A tryptophan in a helix of the target, a DUF2591 domain-containing protein from Pseudomonas, marked the site studied here, along with a nearby strand edge and the target's N-terminus. The binder was a nanobody, with residues numbered sequentially along each chain.

Target sequence: MSVVEVELRDLEGWALGWAVAQVLGVEVKLSAPHNGTYWRVALASTGYAYRPSTDWNQGGPLMDKYAKCFGMVTDSEPPKFRAFAHDAGPVGFCRIAGGSTILEAFCRALVRLHRGDVVLVPEVLVKPVEVAANAARPV

Starting nanobody: EVQLVESGGGLVQPGRSLTLSCAASGFTNGALLMGWYRQAPGKQRELVAAIIEGSWTEADSVKGRFTISRDNAKNSIYLQMNSLRPEDTALYYCAAQVPPKNRDLYWGQGTQVTVSS

Here is the predicted structure of the unmutated complex.
């Protein structure tokens, strides 16, 4: 197991959720694949999956607290989203990011605010671990 | 030079407990990842538990029995091993990843844990 660099624009899924947890100080456990799936991120307190970039119950309250604004950009097909995240500190300190959904754009903006354009994440969250079980998909 | 020194291994009876320690030196900003691996005779080295920032992982085989912890002030990690079983017999290695540009782990020399009647 190792930690790798990922460009913010490529940060998604479990890796993005993990990065959000680190930024917010949320304690999480990395769970090994079961039945040939990917490594996952779970809340240490409950064991529930932690994926604020796709779960509105987790991402929505974060947006309520940290989002400055967000919107759809319609100059592409399919359309993209932009979001600004702010630290509840000094005026004017915020960052923008894009994504395929509002939650993804916001989570990336929040991570960019604290970590910048290159983020260190566990390698197992970036790529499928069960390569032999995924042999039907030549990669 | 990065150095990892394990201690705390030994011979114990099944059902007893041990605490392994790993002291790290030779870097200034702490490790990105620190963890415990083990290798039994004739088997491949396997991850036991690791800490990566505010997250951790553990092997299913030790879930509920082993607890990894870290003391950032001492640049040390610990493995509390409870309810030890004969199948936990192995050479236990401390591992760390420090440079963000290098995926290689630094390894300690290992400490032997033997669980037998």

All structures and outcomes below were computed, so they are plausible predictions that no experiment has checked.

At the start, the binder's CDR2 lay against that tryptophan, Trp18, and paired backbone to backbone with target Val28 and Leu30. CDR1 and CDR3 covered the target's first few residues and Leu120.

Round 1 changed threonine 57 to isoleucine in CDR2, and predicted affinity held about level. The threonine had touched target Met1 and Leu30 and hydrogen-bonded to the Leu30 backbone. Isoleucine kept the Leu30 packing and reached target Trp39, but gave up Met1 and the hydrogen bond. The gain and losses may have cancelled, and the starting design remained the running best.

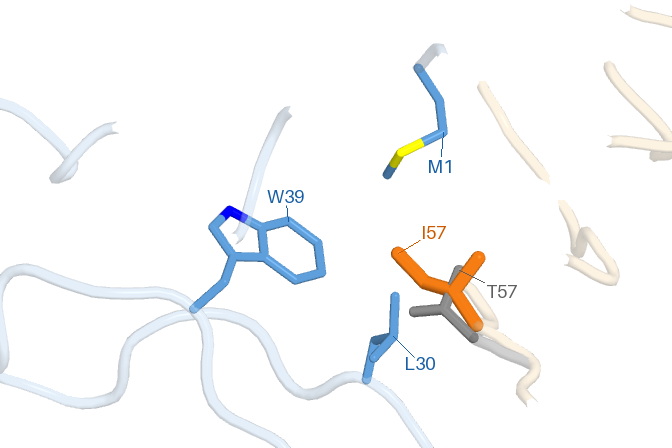
Threonine 57 to isoleucine, with the old side chain gray, the new one orange, and target Met1, Leu30 and Trp39 blue. Throughout, dashed lines are the polar contacts of just the one model drawn; some don't hold up in repeat predictions, and the text doesn't count them.

Round 2 combined isoleucine 52 to valine with tryptophan 56 to tyrosine, both in CDR2, and predicted affinity rose. Valine stayed against target Trp18 and Pro122 while trading Met1 for Val3. Tyrosine preserved the backbone pairing and the packing against target Lys29, and added packing against Val28. Binder Thr57 also gained contact with target Trp39. The smaller side chains may have let the loop settle more closely, though neither could be credited alone. Both were carried forward.

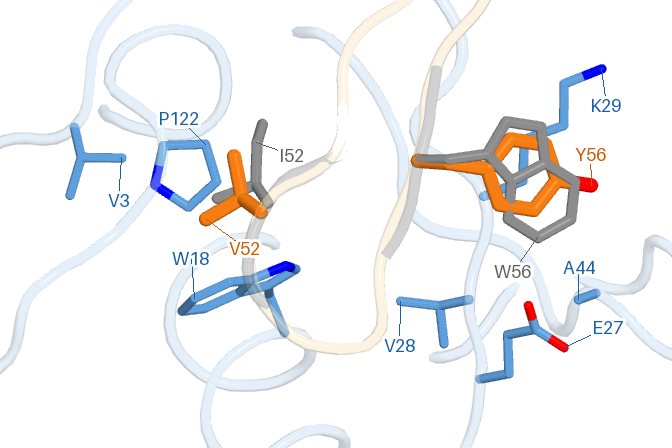
Isoleucine 52 to valine and tryptophan 56 to tyrosine, near target Val3, Trp18, Val28, Lys29 and Pro122.

In round 3, leucine 105 to tyrosine in CDR3 made predicted affinity fall sharply. The leucine had only grazed target Met1, and the variant could not be placed on the target with confidence. A ring may have been hard to accommodate beside the N-terminus, but there were no reliable contacts to confirm this. Leu105 stayed.

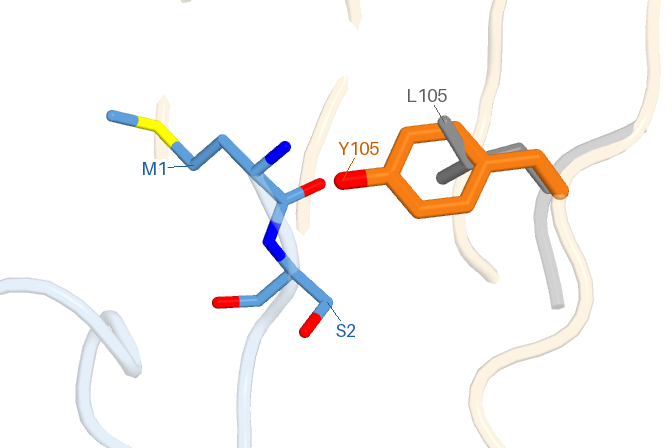
Leucine 105 to tyrosine, overlaid on the earlier pose beside target Met1 and Ser2.

Round 4 took glycine 54 to tyrosine in CDR2, leaving predicted affinity essentially unchanged. The glycine's backbone had hydrogen-bonded to target Gln22 and the Val28 backbone. Tyrosine retained those bonds and leaned on target Gln22 and Gly25, while binder Glu53 lost its packing against target Trp18. There was apparently room for a large side chain, but no net benefit, and the running best stood.

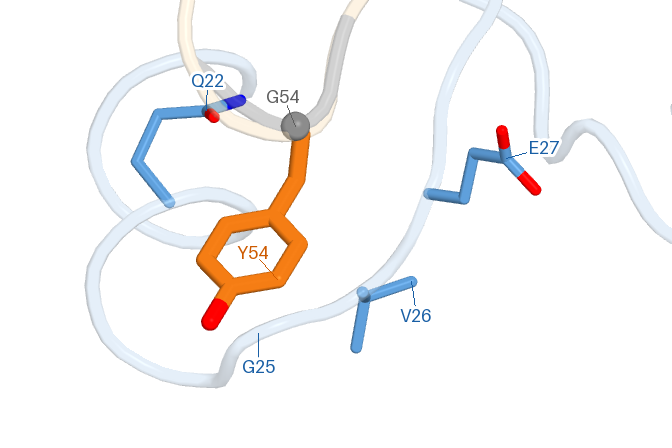
Glycine 54 to tyrosine, with target Gln22, Gly25, Val26 and Glu27.

Round 5 changed alanine 50 to leucine in CDR2, and predicted affinity fell steeply. The alanine had made only marginal contact with target Met1, and the variant had no dependable binding arrangement. One possible reason was that leucine crowded the space used by that methionine. The replacement was dropped.

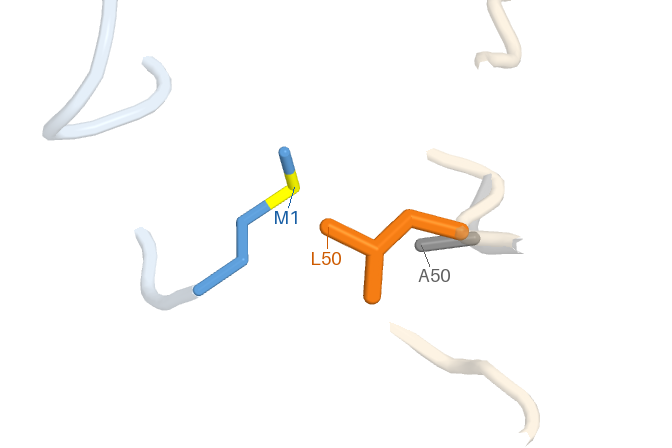
Alanine 50 to leucine, overlaid on the earlier pose next to target Met1.

With glycine 54 to threonine in round 6, predicted affinity fell a long way. Threonine kept the glycine's backbone bonds, added hydrogen bonds to target Gln22 and the Val26 backbone, and touched Gly25. Binder Leu32 also picked up target Leu120. These contacts did not explain the loss. Since tyrosine had been tolerated, size was an unlikely cause; threonine's branching at the beta carbon may instead have strained the loop. It was not kept.

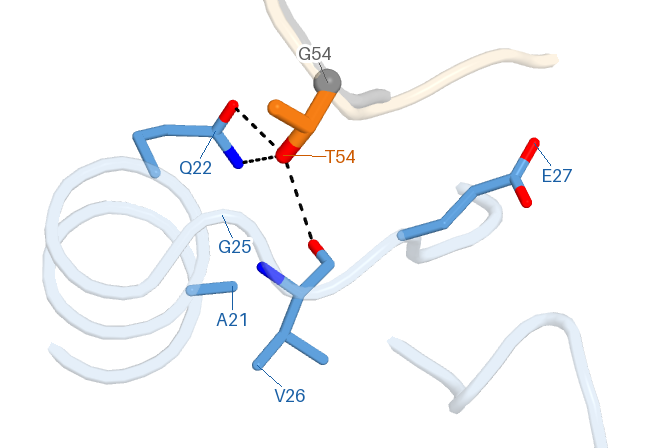
Glycine 54 to threonine, among target Ala21, Gln22, Gly25, Val26 and Glu27.

Round 7 tried glycine 54 to asparagine, and predicted affinity rose. The backbone bonds to target Gln22 and Val28 persisted, while the new side chain hydrogen-bonded to the Gly25 backbone and rested against Glu27. Asparagine is unbranched at the beta carbon and readily adopts backbone shapes typical of glycine, so it plausibly added contacts without strain. This variant became the running best, carrying Val52, Asn54 and Tyr56.

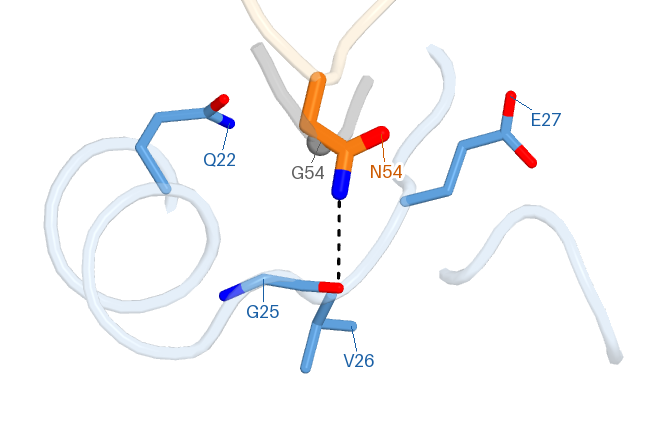
Glycine 54 to asparagine, beside target Gln22, Gly25, Val26 and Glu27.

Round 8 paired asparagine 54 to aspartate with tyrosine 56 to threonine, and predicted affinity fell heavily. Asn54 had bonded to the target's Gly25 backbone, and Tyr56 had lain across target Glu27, Val28 and Lys29. No trustworthy pose emerged for the variant. Aspartate would lack the amide's hydrogen-bond donor and bring negative charge near Glu27, while threonine would cover less of the strand. Either could have mattered, and neither was retained.

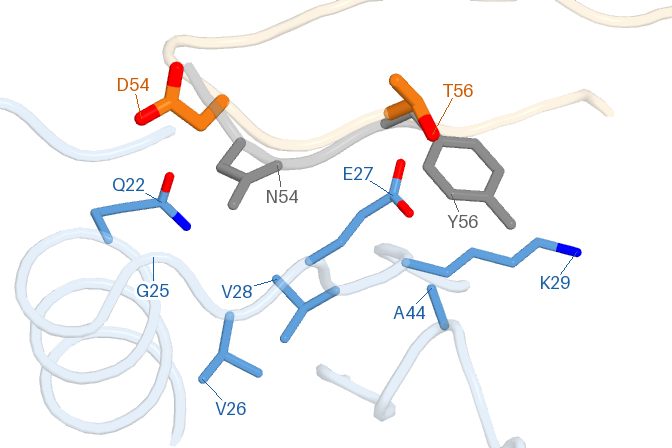
Asparagine 54 to aspartate and tyrosine 56 to threonine, overlaid on the earlier pose near target Gln22, Gly25, Glu27, Val28 and Lys29.

Round 9 brought leucine 33 to glutamate in CDR1 and tyrosine 106 to leucine in CDR3, with a large fall in predicted affinity. Leu33 had nestled against target Met1, Ser2 and Val3, whereas Tyr106 had no consistent target contact. The variant's placement was uncertain. Putting a charge in that mostly nonpolar patch seemed a likely cost, although an indirect effect from position 106 remained possible. The running best was unchanged.

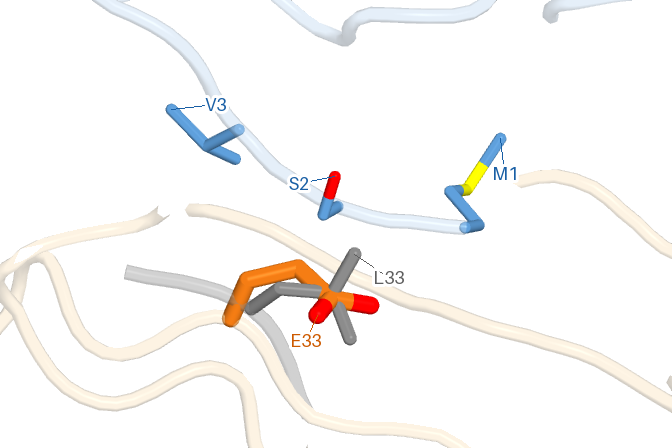
Leucine 33 to glutamate, overlaid on the earlier pose with target Met1, Ser2 and Val3.

In round 10, valine 52 to threonine came with arginine 103 to lysine in CDR3, and predicted affinity fell markedly. Val52 had sat among target Val3, Trp18 and Pro122. Arg103 had touched target Val4 and formed a salt bridge with Glu123, despite the nearby positive charge of Lys127. The variant gave no reliable complex. A hydroxyl might have suited the hydrophobic cluster poorly, or lysine might have lacked arginine's reach. Both replacements were set aside.

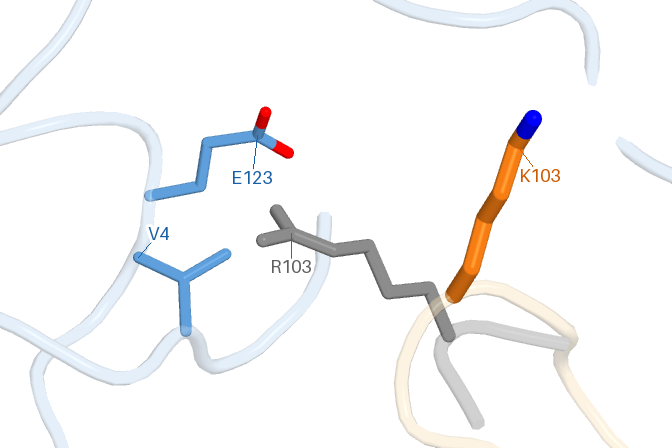
Arginine 103 to lysine, overlaid on the earlier pose with target Val4 and Glu123.

Round 11 joined asparagine 54 to tyrosine with glutamine 97 to valine in CDR3. Predicted affinity fell far below that of the running best, and the binding geometry was unresolved. Gln97 had pressed against target Ser2 and Val3 and hydrogen-bonded to the Val3 backbone, which a valine side chain cannot do. Tyrosine at 54 had earlier only matched glycine, so giving up Asn54 and its bond to target Gly25 probably cost something too. The pair was discarded.

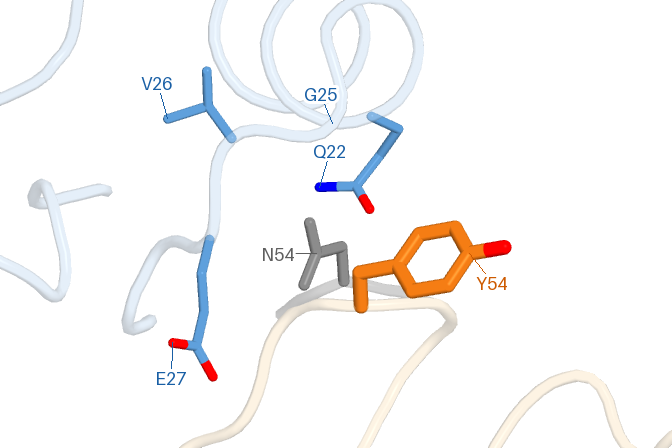
Asparagine 54 to tyrosine, overlaid on the earlier pose near target Gln22, Gly25, Val26 and Glu27.

Round 12 changed tyrosine 56 to methionine and leucine 105 to tyrosine, and predicted affinity fell sharply. Methionine maintained the backbone pairing and contact with target Lys29, but lost the ring's packing against Glu27 and Val28. Tyr105 hydrogen-bonded to the backbone of target Met1, which leucine had only brushed. Elsewhere, binder Glu58 lost its packing and salt bridge with target Lys29, and binder Glu53 came away from Trp18. New packing of binder Leu32 on target Leu120 and binder Asn54 on target Gly25 apparently did not compensate. Tyr105 had already been costly alone, so methionine's share was unclear. Neither went forward.

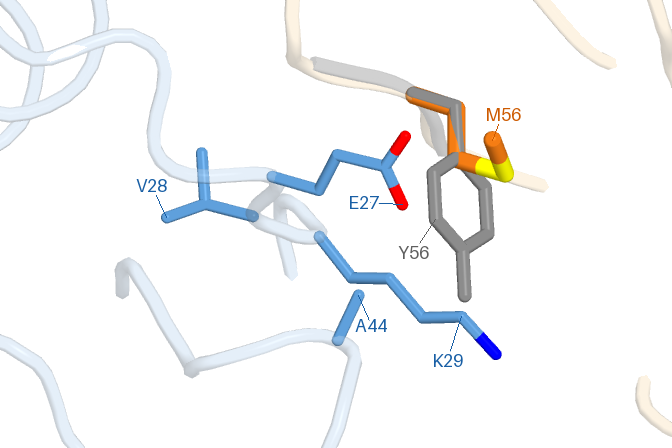
Tyrosine 56 to methionine, with target Glu27, Val28, Lys29 and Ala44.

Glutamine 97 to phenylalanine and tyrosine 106 to leucine made up round 13, and predicted affinity fell steeply. The variant could not be positioned reliably. Phenylalanine would remove the glutamine's hydrogen bond to target Val3 and add bulk beside Ser2. Tyr106 had no lasting contact to lose, but its replacement was never tested alone and could not be cleared. The running best stood.

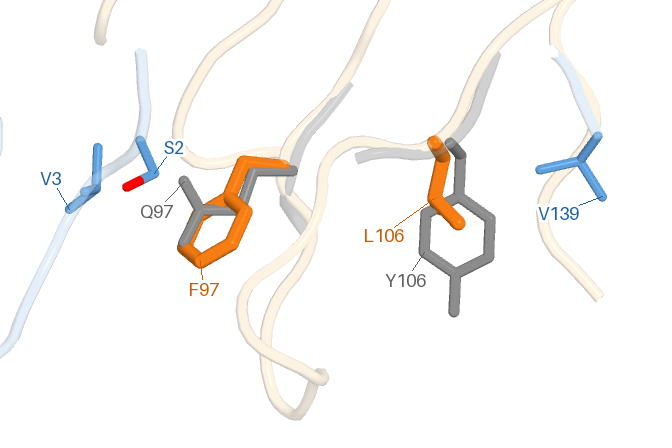
Glutamine 97 to phenylalanine and tyrosine 106 to leucine, overlaid on the earlier pose with target Ser2, Val3 and Val139.

Round 14 combined serine 55 to threonine in CDR2 with aspartate 104 to proline in CDR3, and predicted affinity fell greatly. Ser55 had hydrogen-bonded to target Trp18 while tucked against Trp18, Val28 and Leu30; Asp104 had no stable partner on the target. No convincing pose resulted. An extra methyl could have crowded the serine's niche, or proline could have reshaped CDR3. Both were dropped.

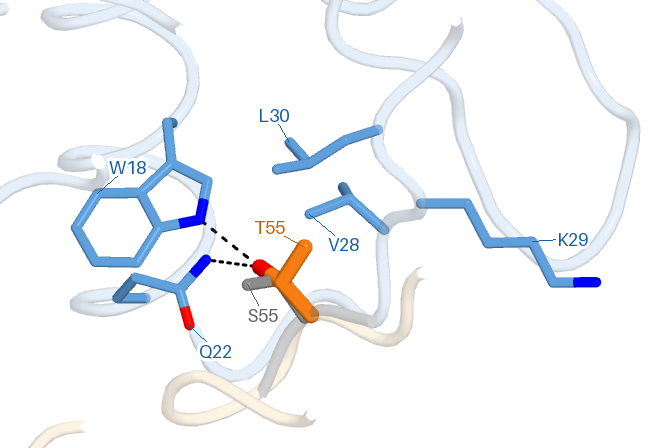
Serine 55 to threonine, with target Trp18, Gln22, Val28, Lys29 and Leu30.

In round 15, serine 55 to aspartate produced a large fall in predicted affinity. The binder was modelled in a different pose, with residue 55 out of the Trp18 niche. The aspartate instead met the target stretch from Pro33 to Gly36 through packing and hydrogen bonds to its backbone, and formed a salt bridge with Arg40. The move suggested that the original niche accommodated a carboxylate poorly. Ser55 was retained.

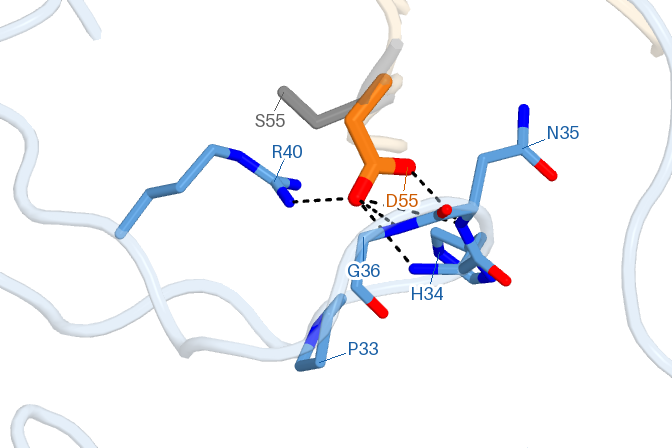
Serine 55 to aspartate, with the old binder overlaid on the new pose near target Pro33, His34, Asn35, Gly36 and Arg40.

Round 16 made serine 55 to threonine on its own, and predicted affinity fell sharply. The serine's fit against target Trp18, Val28 and Leu30 gave way to an uncertain placement. Threonine still offers a hydroxyl, so its added methyl was the likely obstacle. This replacement was enough to account for a fall like that in round 14, leaving the proline's effect unknown. It was not kept.

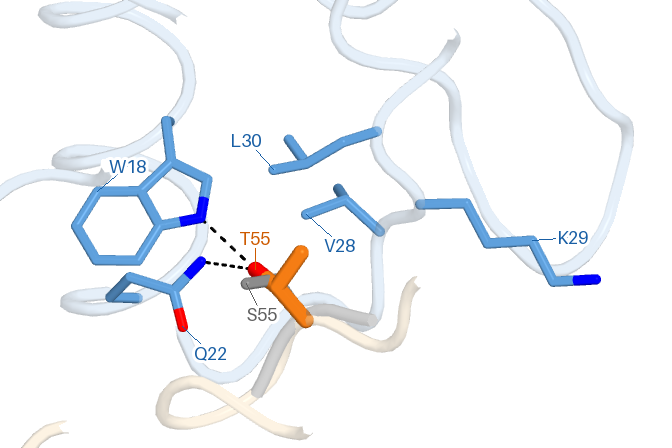
Serine 55 to threonine alone, beside target Trp18, Gln22, Val28, Lys29 and Leu30.

The best design overall came from round 7 and carried isoleucine 52 to valine, glycine 54 to asparagine and tryptophan 56 to tyrosine. Its predicted affinity was far above that of the start, and its interface was modelled with confidence.

Final nanobody: EVQLVESGGGLVQPGRSLTLSCAASGFTNGALLMGWYRQAPGKQRELVAAIVENSYTEADSVKGRFTISRDNAKNSIYLQMNSLRPEDTALYYCAAQVPPKNRDLYWGQGTQVTVSS

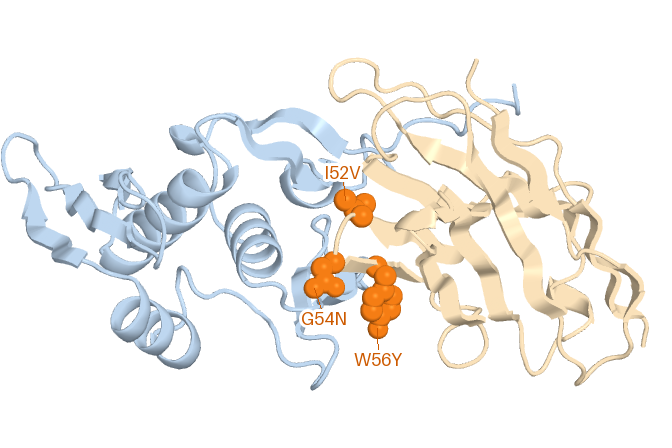
The whole final complex, with the target pale blue, the binder pale orange, and side chains that differ from the start as orange spheres.

For this target, the predictions favored a CDR2 paired with the backbone of target Val28 and Leu30, with a small serine at binder position 55 fitted against Trp18. Around it they preferred a compact hydrophobic residue at 52 together with tyrosine at 56, and asparagine at 54 to reach the target's Gly25 backbone. Position 57 accepted threonine or isoleucine. At the target's N-terminus, the favored design used nonpolar Leu33 and hydrogen bonds from Tyr37 and Gln97. Binder Glu53, Glu58 and Arg103 supplied salt bridges to target Arg115, Lys29 and Glu123, respectively, though none was tested alone.

The predictions disfavored threonine at 54, added bulk or charge at 55, and the larger side chains tried at 50 and 105 near target Met1. Less certainly, because the replacements came in pairs, they argued against acids at 33 or 54, a polar residue at 52, and losing the ring at 56, the amide at 97 or the arginine at 103.